Editing a helical minibinder against a WXG100 protein

The starting design is a 63-residue minibinder whose two helices lie against a largely helical protein from Bacillales, annotated as a WXG100 family type VII secretion target. Every structure and outcome described here is computed, and none is measured.

Target sequence: MGINVGEAVRQANKLENYADNLRVANNSLESLQSTLNSAWQADEMVYVNRAINEINKDLLNIVNQLNKVESQIVSTAYEIKREEEREKAEREAAERAKEEAARKR

Starting binder sequence: MSAAKRFARRVVKSLKKTLETIDENLTETIDEPEDEDPKEELRAIERALDRAMERAEEIWEAV

Predicted complex (target, then binder):
């Protein structure tokens, strides 16, 4: 029994969905920041703006890492699949060589 | 509490819920892979989610 590429792709799709949810959250934070900057003139706005900027940076980093892991999962699954196919071909070639040698005797 | 503060609290609350949901689902996903490379990357993502949740708490307390 070999690698299940379909399961690897399903796991990668979960990560892509998480990244999409975080992009939506990032858009909401940008909208919040725009609204607050036009509507709110209190001293704590400096702190809130800085915190929003830091959250946006964290979300973008998380999105990038999720996309990286997604790619790694899929790429690794196909690499293992190729190795399994190569090993099978080597076994089949060895069997043909044994059969050919037996016939020449 | 001004309208702007109520709006900010609503957005931060929604962000916290989203981060918590992803964190819980990632914990289940981390246990599934057998390979150590994806597990290490998923743990790094979980730590980054924890940092983002801490910052969301800071905003919540400030507003």
């Amino acid at each position: 029994m070999g690698i299940n590429v379909g399961e690897a792709v399903r796991q990668a799709n979960k990560l892509e969905n998480y990244a999409d949810n975080l992009r939506v959250a990032n858009n909401s934070l940008e909208s919040l920041q725009s609204t607050l900057n036009s509507a709110w003139q209190a001293d704590e706005m400096v702190y809130v703006n800085r915190a929003i900027n830091e959250i946006n940076k964290d979300l973008l980093n998380i999105v990038n890492q999720l996309n990286k892991v997604e790619s790694q999962i899929v790429s690794t699954a196909y690499e293992i699949k190729r190795e399994e196919e190569r090993e099978k071909a080597e076994r089949e070639a060895a069997e043909r060589a044994k059969e050919e040698a037996a016939r020449k005797r | 509490m001004s309208a702007a503060k109520r709006f900010a609290r609503r957005v931060v609350k929604s962000l916290k819920k989203t981060l918590e949901t992803i964190d819980e689902n990632l914990t289940e996903t981390i246990d599934e892979p057998e390979d150590e490379d994806p597990k290490e990357e998923l743990r790094a993502i979980e730590r980054a989610l924890d940092r983002a949740m801490e910052r969301a708490e800071e905003i919540w307390e400030a507003v």

On the binder's first helix, Phe7, Ala8 and Val11 gather around target Leu32. Binder Leu15 rests on target Leu29, Ile55 and Leu59, while binder Ile22, Asn25 and Leu26 meet target Tyr18. The second helix runs from target Val69 past Ile62 to Ala51, making mostly nonpolar contacts, with salt bridges from binder Glu41 to target Lys68 and from binder Arg55 to target Asp58. Each variant edits the running best, initially this design, and is compared with it. Edit names always refer to binder positions.

1. The edit p.Leu42Ile is expected to hurt. Binder Leu42, on the second helix, lies against target Val69, but the variant cannot be placed reliably on the target. Isoleucine branches closer to the backbone, which may fit this spot less well. The edit is dropped.

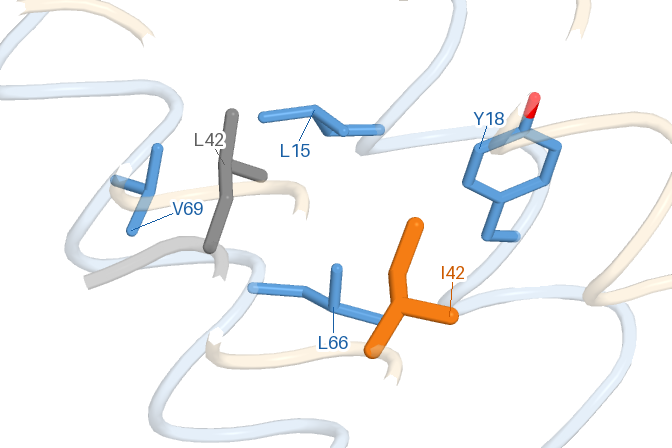
p.Leu42Ile laid onto the earlier design's pose near target Leu15, Tyr18, Leu66 and Val69, with the old side chain gray, the new one orange and target residues blue. Only one of the repeated predictions is pictured each time, with dashes for its possible hydrogen bonds; some don't hold up in repeat predictions, and the text doesn't count them.

2. With p.Leu15Met + p.Ile22Tyr + p.Arg55Asn, predicted binding is reduced. The edits alter the first helix's nonpolar contacts around target Leu29 and Tyr18, and remove the charge that pairs with target Asp58. No dependable pose emerges and no edit can be singled out. All are discarded.

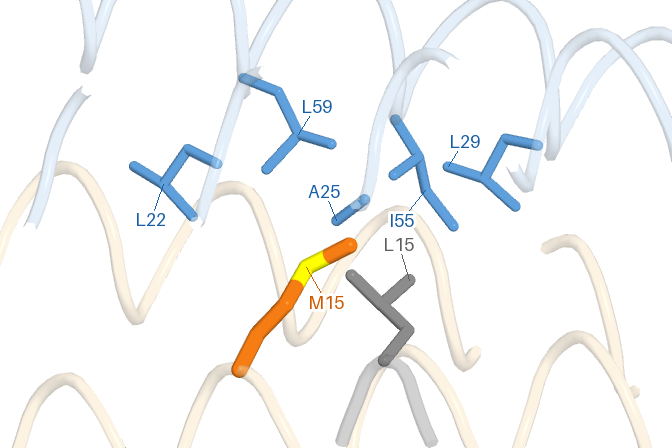
p.Leu15Met laid onto the earlier design's pose, with target Leu29, Ile55 and Leu59.

3. On its own, p.Ile22Leu underperforms in silico. Binder Ile22 nestles against target Tyr18 and Leu22, whereas the variant's placement is uncertain. The two side chains are equally large and similarly nonpolar, so shape may be what matters. Isoleucine stays.

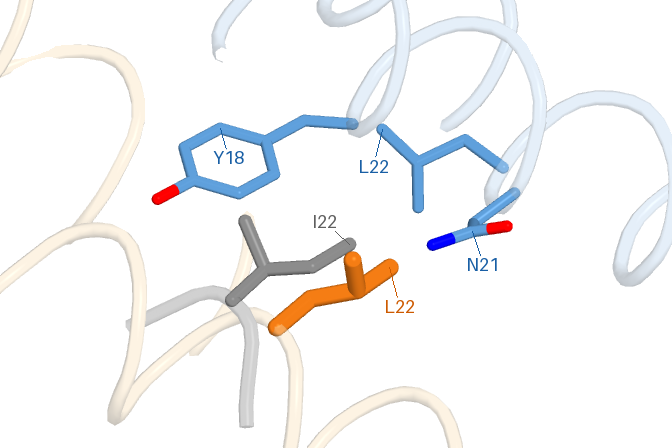
p.Ile22Leu beside target Tyr18, Asn21 and Leu22.

4. Predicted binding is reduced by p.Leu19Tyr. Binder Leu19, on the first helix, only grazes target Leu22 and Leu59. A large ring with a hydroxyl may be hard to accommodate there, although the variant yields no trustworthy pose to confirm this. Leucine is retained.

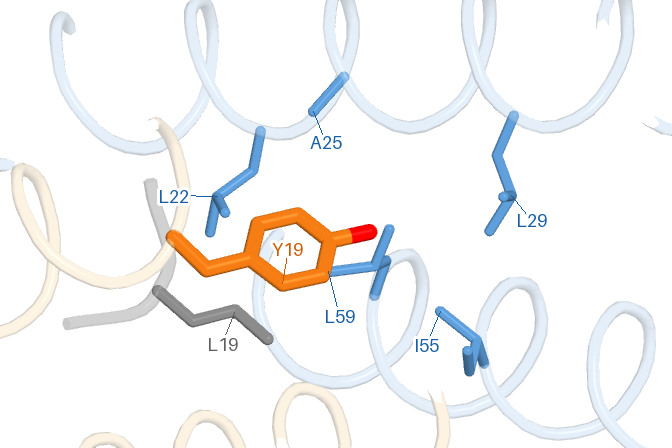
p.Leu19Tyr with target Leu22, Ala25, Leu29, Ile55 and Leu59.

5. The combination p.Lys5Arg + p.Leu15Asp + p.Leu49Phe is expected to hurt. The original residues touch target Trp40, the patch around Leu29, and Ile62, respectively, and the variant has no clear binding position. Burying aspartate among nonpolar side chains is generally costly, but the other edits could also contribute. The starting design remains the running best.

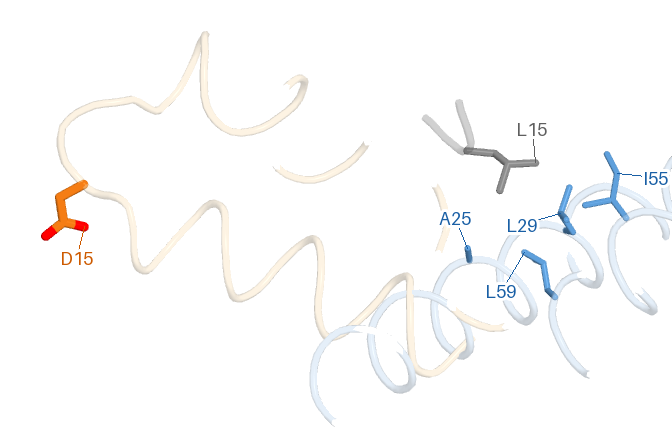
p.Leu15Asp laid onto the earlier design's pose, with target Ala25, Leu29, Ile55 and Leu59.

6. The variant p.Glu46Gln outperforms the starting design in silico. Neither residue at this second-helix position keeps up any contact with the target, so the interface does not explain the gain. Removing a negative charge might act indirectly. This becomes the running best.

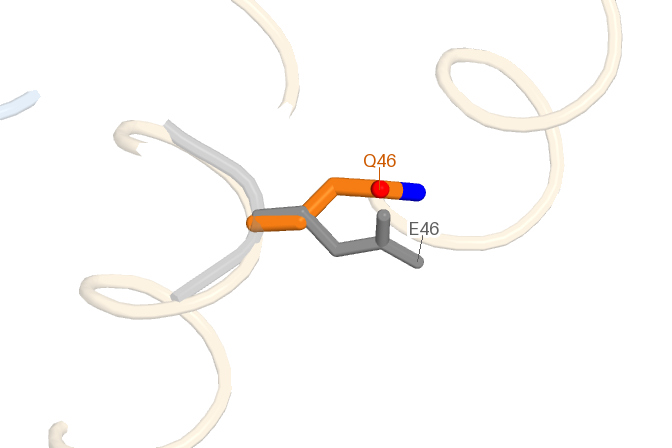
p.Glu46Gln, with no target residue near enough to be drawn.

7. With p.Pro33Leu, predicted binding is greatly improved. Binder Pro33, in the loop between the helices, has no lasting target contact, while leucine reaches target Ile73. Binder Pro38 now meets Ile73 too, and binder Leu42 gains target Leu15, although binder Glu32 comes near the like-charged target Glu7. A longer nonpolar side chain and a freer backbone probably let this end settle against the target. The edit is carried forward.

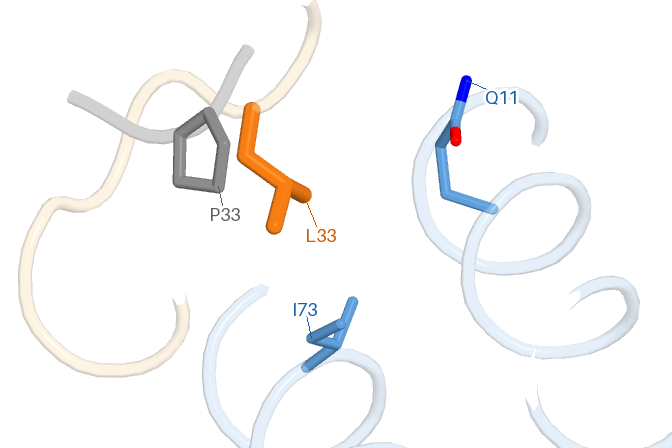
p.Pro33Leu beside target Gln11 and Ile73.

8. Predicted binding is essentially unchanged by p.Glu32Asp. At the end of the first helix, binder Glu32 hydrogen-bonds to target Gln11 but sits near target Glu7. The shorter aspartate only brushes Gln11, so losing the bond and easing the repulsion may cancel out. Glutamate stays.

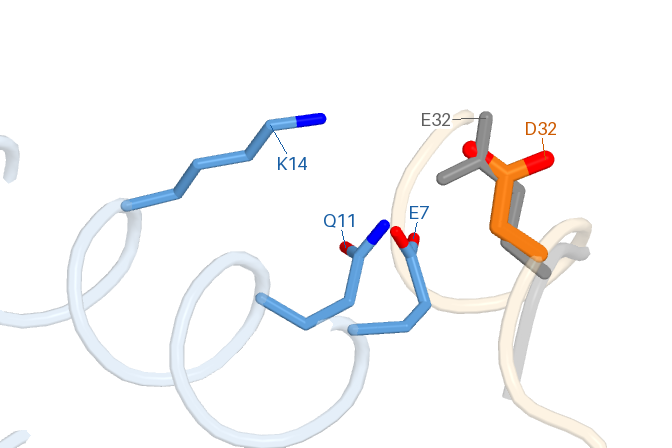
p.Glu32Asp with target Glu7, Gln11 and Lys14.

9. The edit p.Val63Ala also leaves predicted binding about the same. The binder's terminal valine leans on target Trp40, a contact that alanine gives up, while binder Lys5 gains a salt bridge to target Glu44. The valine contact seems minor or replaceable. The running best stands.

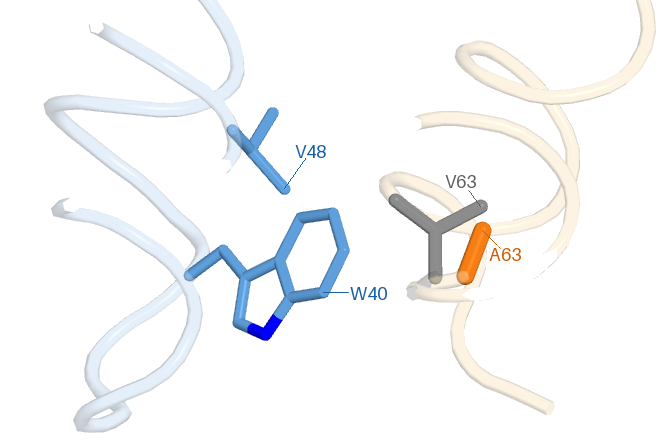
p.Val63Ala near target Trp40 and Val48.

10. The variant p.Ile45Tyr underperforms badly in silico. Binder Ile45, on the second helix, fits against target Gln65 and Leu66. Tyrosine also reaches target Ile62 and Val69, and binder Asn25 and Thr29 gain hydrogen bonds to target Tyr18. These extra contacts do not account for the loss, though the ring may suit the site less well than a compact aliphatic group. The edit is rejected.

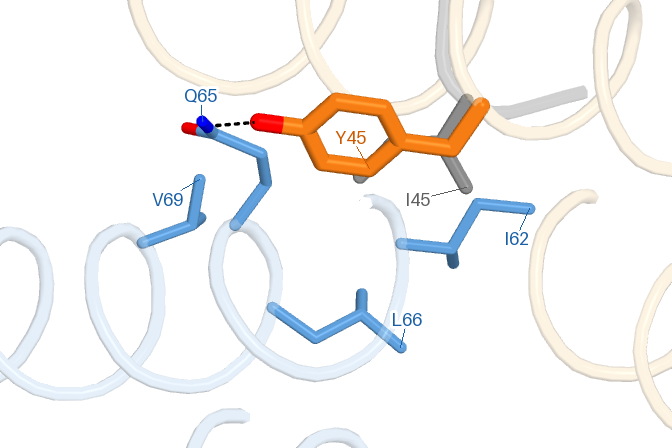
p.Ile45Tyr among target Ile62, Gln65, Leu66 and Val69.

11. Together, p.Ala48Lys + p.Ala52Leu + p.Ile59Leu are expected to help. All lie on the second helix. Binder Lys48 keeps alanine's contact with target Ile62, lies along target Gln65, and hydrogen-bonds to target Asn61 and Gln65. Binder Leu52 covers target Ile55, Asp58 and Leu59, where alanine hardly reached. Binder position 59 shifts from target Ala51 and Ile52 to target Ile52 and Ile55.

The first helix gains contacts with target Asn21, Leu29 and Leu59, while binder Lys5 leaves target Trp40 and binder Glu58 loses a hydrogen bond to target Tyr47. Fuller packing plausibly explains the gain, but the credit belongs to the set, which becomes the running best.

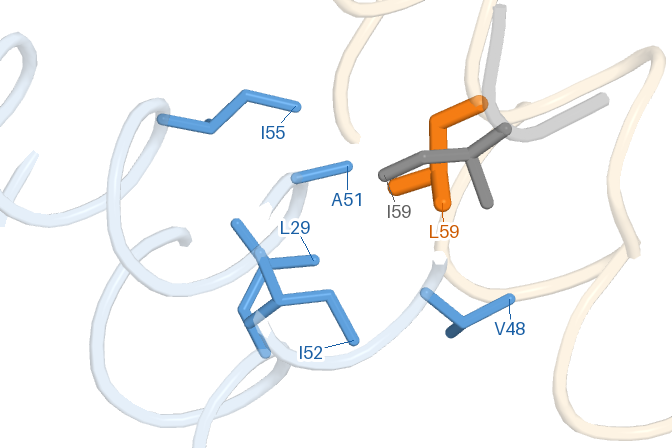
p.Ile59Leu with target Leu29, Val48, Ala51, Ile52 and Ile55.

12. For p.Ile22Leu + p.Pro38Trp + p.Leu42Phe, predicted binding is sharply reduced. Binder positions 22 and 42 keep their partners, and Trp38 adds target Thr76 to proline's contact with target Ile73. However, binder Asn25 and Leu26 lose interactions with target Tyr18, and binder Ala8 leaves target Leu36. The new rings may displace the first helix, though p.Ile22Leu is already unfavorable alone in the starting design. None is kept.

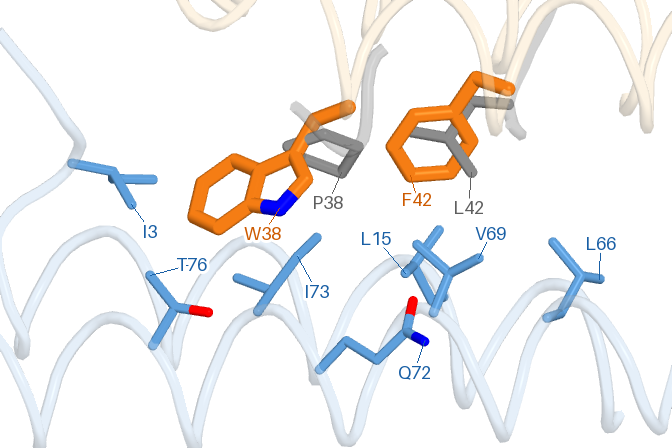
p.Leu42Phe and p.Pro38Trp with target Leu15, Val69, Ile73 and Thr76.

13. The set p.Leu52Ile + p.Arg55Gln + p.Leu59Ala is expected to hurt considerably. Binder Ile52 retains only target Asp58, binder Gln55 forfeits the salt bridges to target Glu54 and Asp58, and binder Ala59 falls short of target Ile52 and Ile55. The first helix sheds contacts too. Packing and charge pairing weaken together, so their effects cannot be separated. The set is discarded.

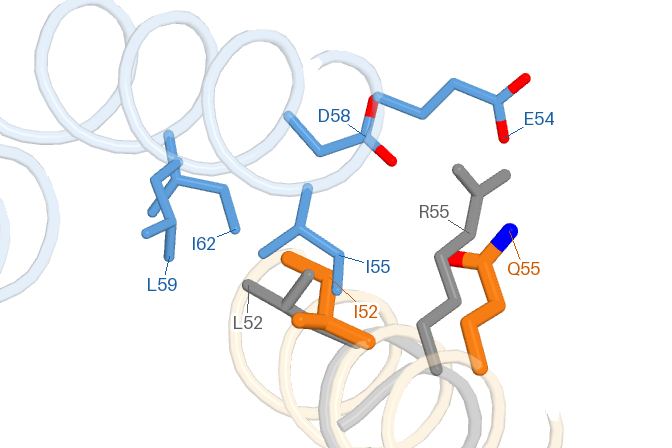
p.Leu52Ile and p.Arg55Gln with target Glu54, Ile55, Asp58 and Leu59.

14. By itself, p.Leu52Gly underperforms in silico. Glycine loses the binder's packing at this position against target Ile55, Asp58 and Leu59, and hydrogen bonds to target Tyr18 and Asn61 disappear elsewhere. This suggests that the leucine fills useful space, although glycine also tends to destabilize helices. Leucine stays.

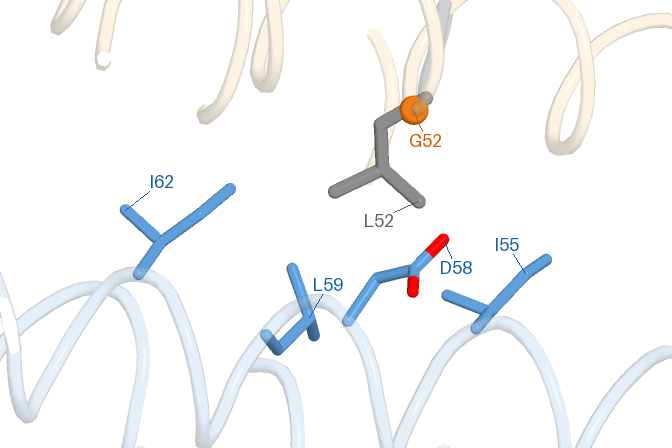
p.Leu52Gly facing target Ile55, Asp58, Leu59 and Ile62.

15. With p.Asn25Leu, predicted binding is effectively unchanged. Both residues at this first-helix position rest against target Tyr18 and hydrogen-bond to it through the backbone, so the side-chain amide appears unnecessary. The edit is not adopted.

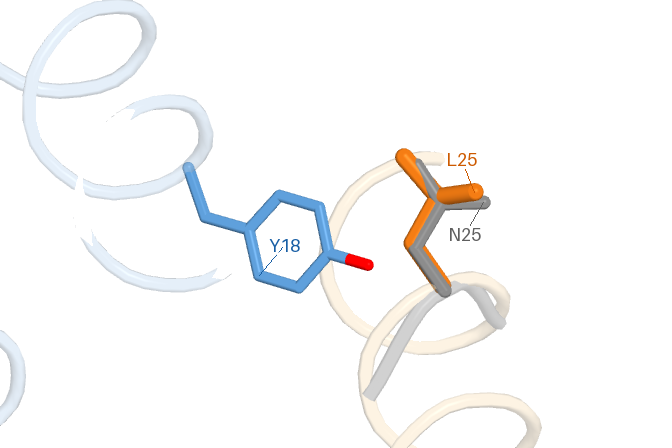
p.Asn25Leu beside target Tyr18.

16. The variant p.Glu34Lys + p.Lys48Arg + p.Leu52Phe underperforms by a wide margin in silico. Binder position 34, in the loop, has no steady partner with either charge. Binder Arg48 keeps lysine's packing but loses its hydrogen bonds to target Asn61 and Gln65. Binder Phe52 extends to target Ile62, while contacts with target Trp40, Ile55 and Leu59 are lost elsewhere. The bulkier pair may crowd the interface, though neither is tested alone. All are dropped.

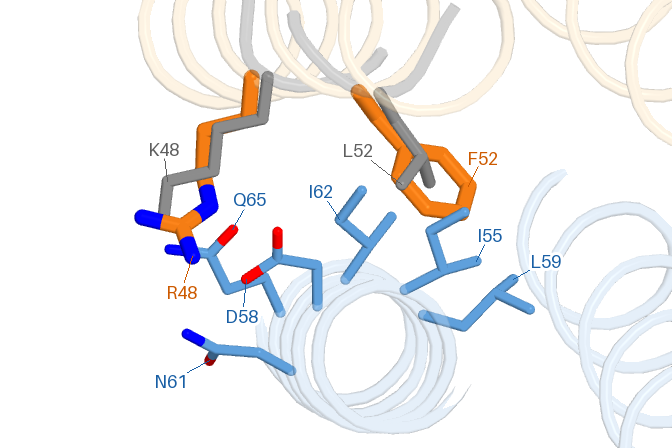
p.Leu52Phe and p.Lys48Arg with target Ile55, Leu59, Asn61, Ile62 and Gln65.

17. Predicted binding is reduced with p.Leu33Val + p.Glu41Trp + p.Leu42Tyr. Binder Val33 loses leucine's hold on target Gln11 and Ile73. Binder Trp41 spreads from target Val69 onto Gln72 and Ile73, and binder Tyr42 trades target Val69 for Ile73. Hydrogen bonds to target Tyr18 also vanish. The added aromatic surface apparently fails to offset these losses, and the running best stands.

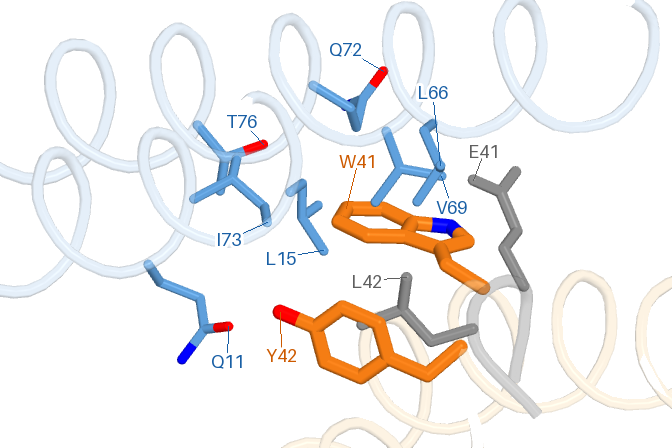
p.Leu42Tyr and p.Glu41Trp with target Leu15, Val69, Gln72 and Ile73.

18. The combination p.Asn25Phe + p.Ile45Asn + p.Leu49Val is expected to hurt severely. Binder Phe25 reaches target Lys14 and Leu15 but loses the backbone hydrogen bond to target Tyr18. Binder Asn45 keeps only target Leu66, and binder Val49 scarcely reaches target Ile62. Contacts with target Leu29 and Leu59 also go. Thinner nonpolar cover from the second helix is a plausible cause, though no edit is isolated. None is carried forward.

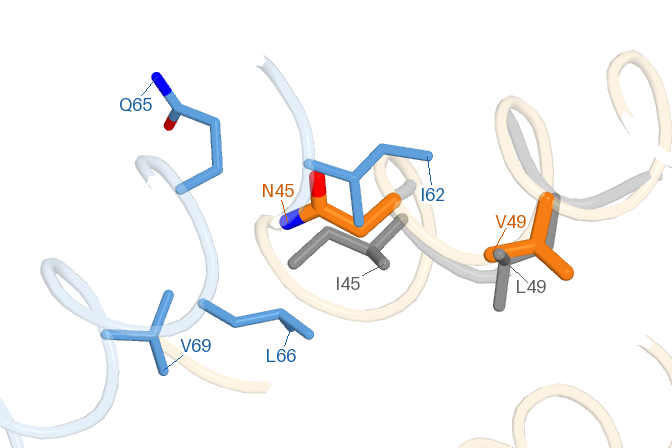
p.Ile45Asn and p.Leu49Val with target Ile62, Gln65, Leu66 and Val69.

19. The edit p.Arg55Lys leaves predicted binding roughly unchanged. Binder Lys55 preserves arginine's packing on target Ile55 and its salt bridge to target Asp58, but not the bridge to target Glu54, which therefore seems dispensable. Arginine stays.

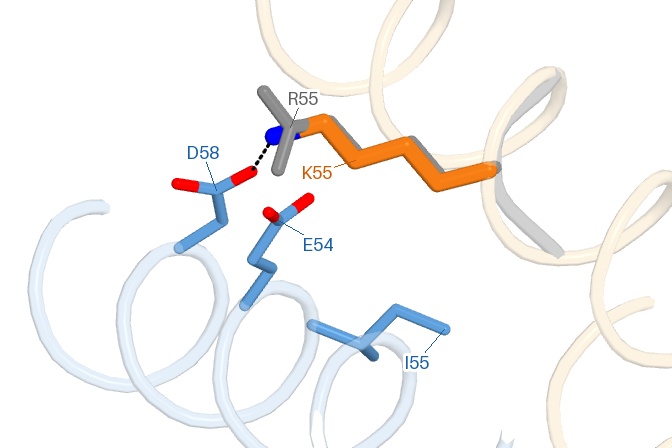
p.Arg55Lys beside target Glu54, Ile55 and Asp58.

The overall best is variant 11, carrying p.Pro33Leu + p.Glu46Gln + p.Ala48Lys + p.Ala52Leu + p.Ile59Leu. It far outperforms the starting design in silico, and its interface is predicted with confidence.

Final binder sequence: MSAAKRFARRVVKSLKKTLETIDENLTETIDELEDEDPKEELRAIQRKLDRLMERAEELWEAV

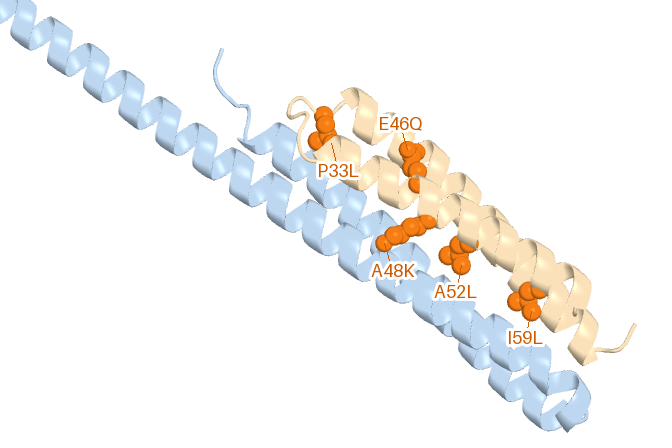
The whole final complex, with the target pale blue, the binder pale orange and the side chains that differ from the start as orange spheres.

For this target, the predictions favor a long stripe of mostly aliphatic side chains. Binder Phe7, Ala8 and Val11 cover the area around target Leu32, although no variant tests them, and binder Leu15 meets target Ile55 and Leu59. Isoleucine is preferred at binder position 22, against target Tyr18 and Leu22. The clearest single gain comes from leucine at binder position 33, reaching target Gln11 and Ile73. On the second helix, the favored pattern is Leu42, Ile45, Leu49, Leu52 and Leu59, tracking the target from Val69 to Ile52, with the evidence for binder positions 49 and 59 coming only from combined edits.

Alongside this stripe, the predictions favor lysine at binder position 48, facing target Asn61 and Gln65, though it too is tested only in combination. Either arginine or lysine serves at binder position 55, opposite target Asp58. Binder Gln46 is favored without any steady contact, and binder positions 25, 32 and 63 tolerate the single edits tried.

The predictions argue against stripping back the nonpolar stripe, placing polar groups in it, or assuming that leucine and isoleucine are interchangeable. Every variant that introduces an aromatic ring underperforms in silico, even when it reaches more of the target, so a close aliphatic fit is favored over added bulk.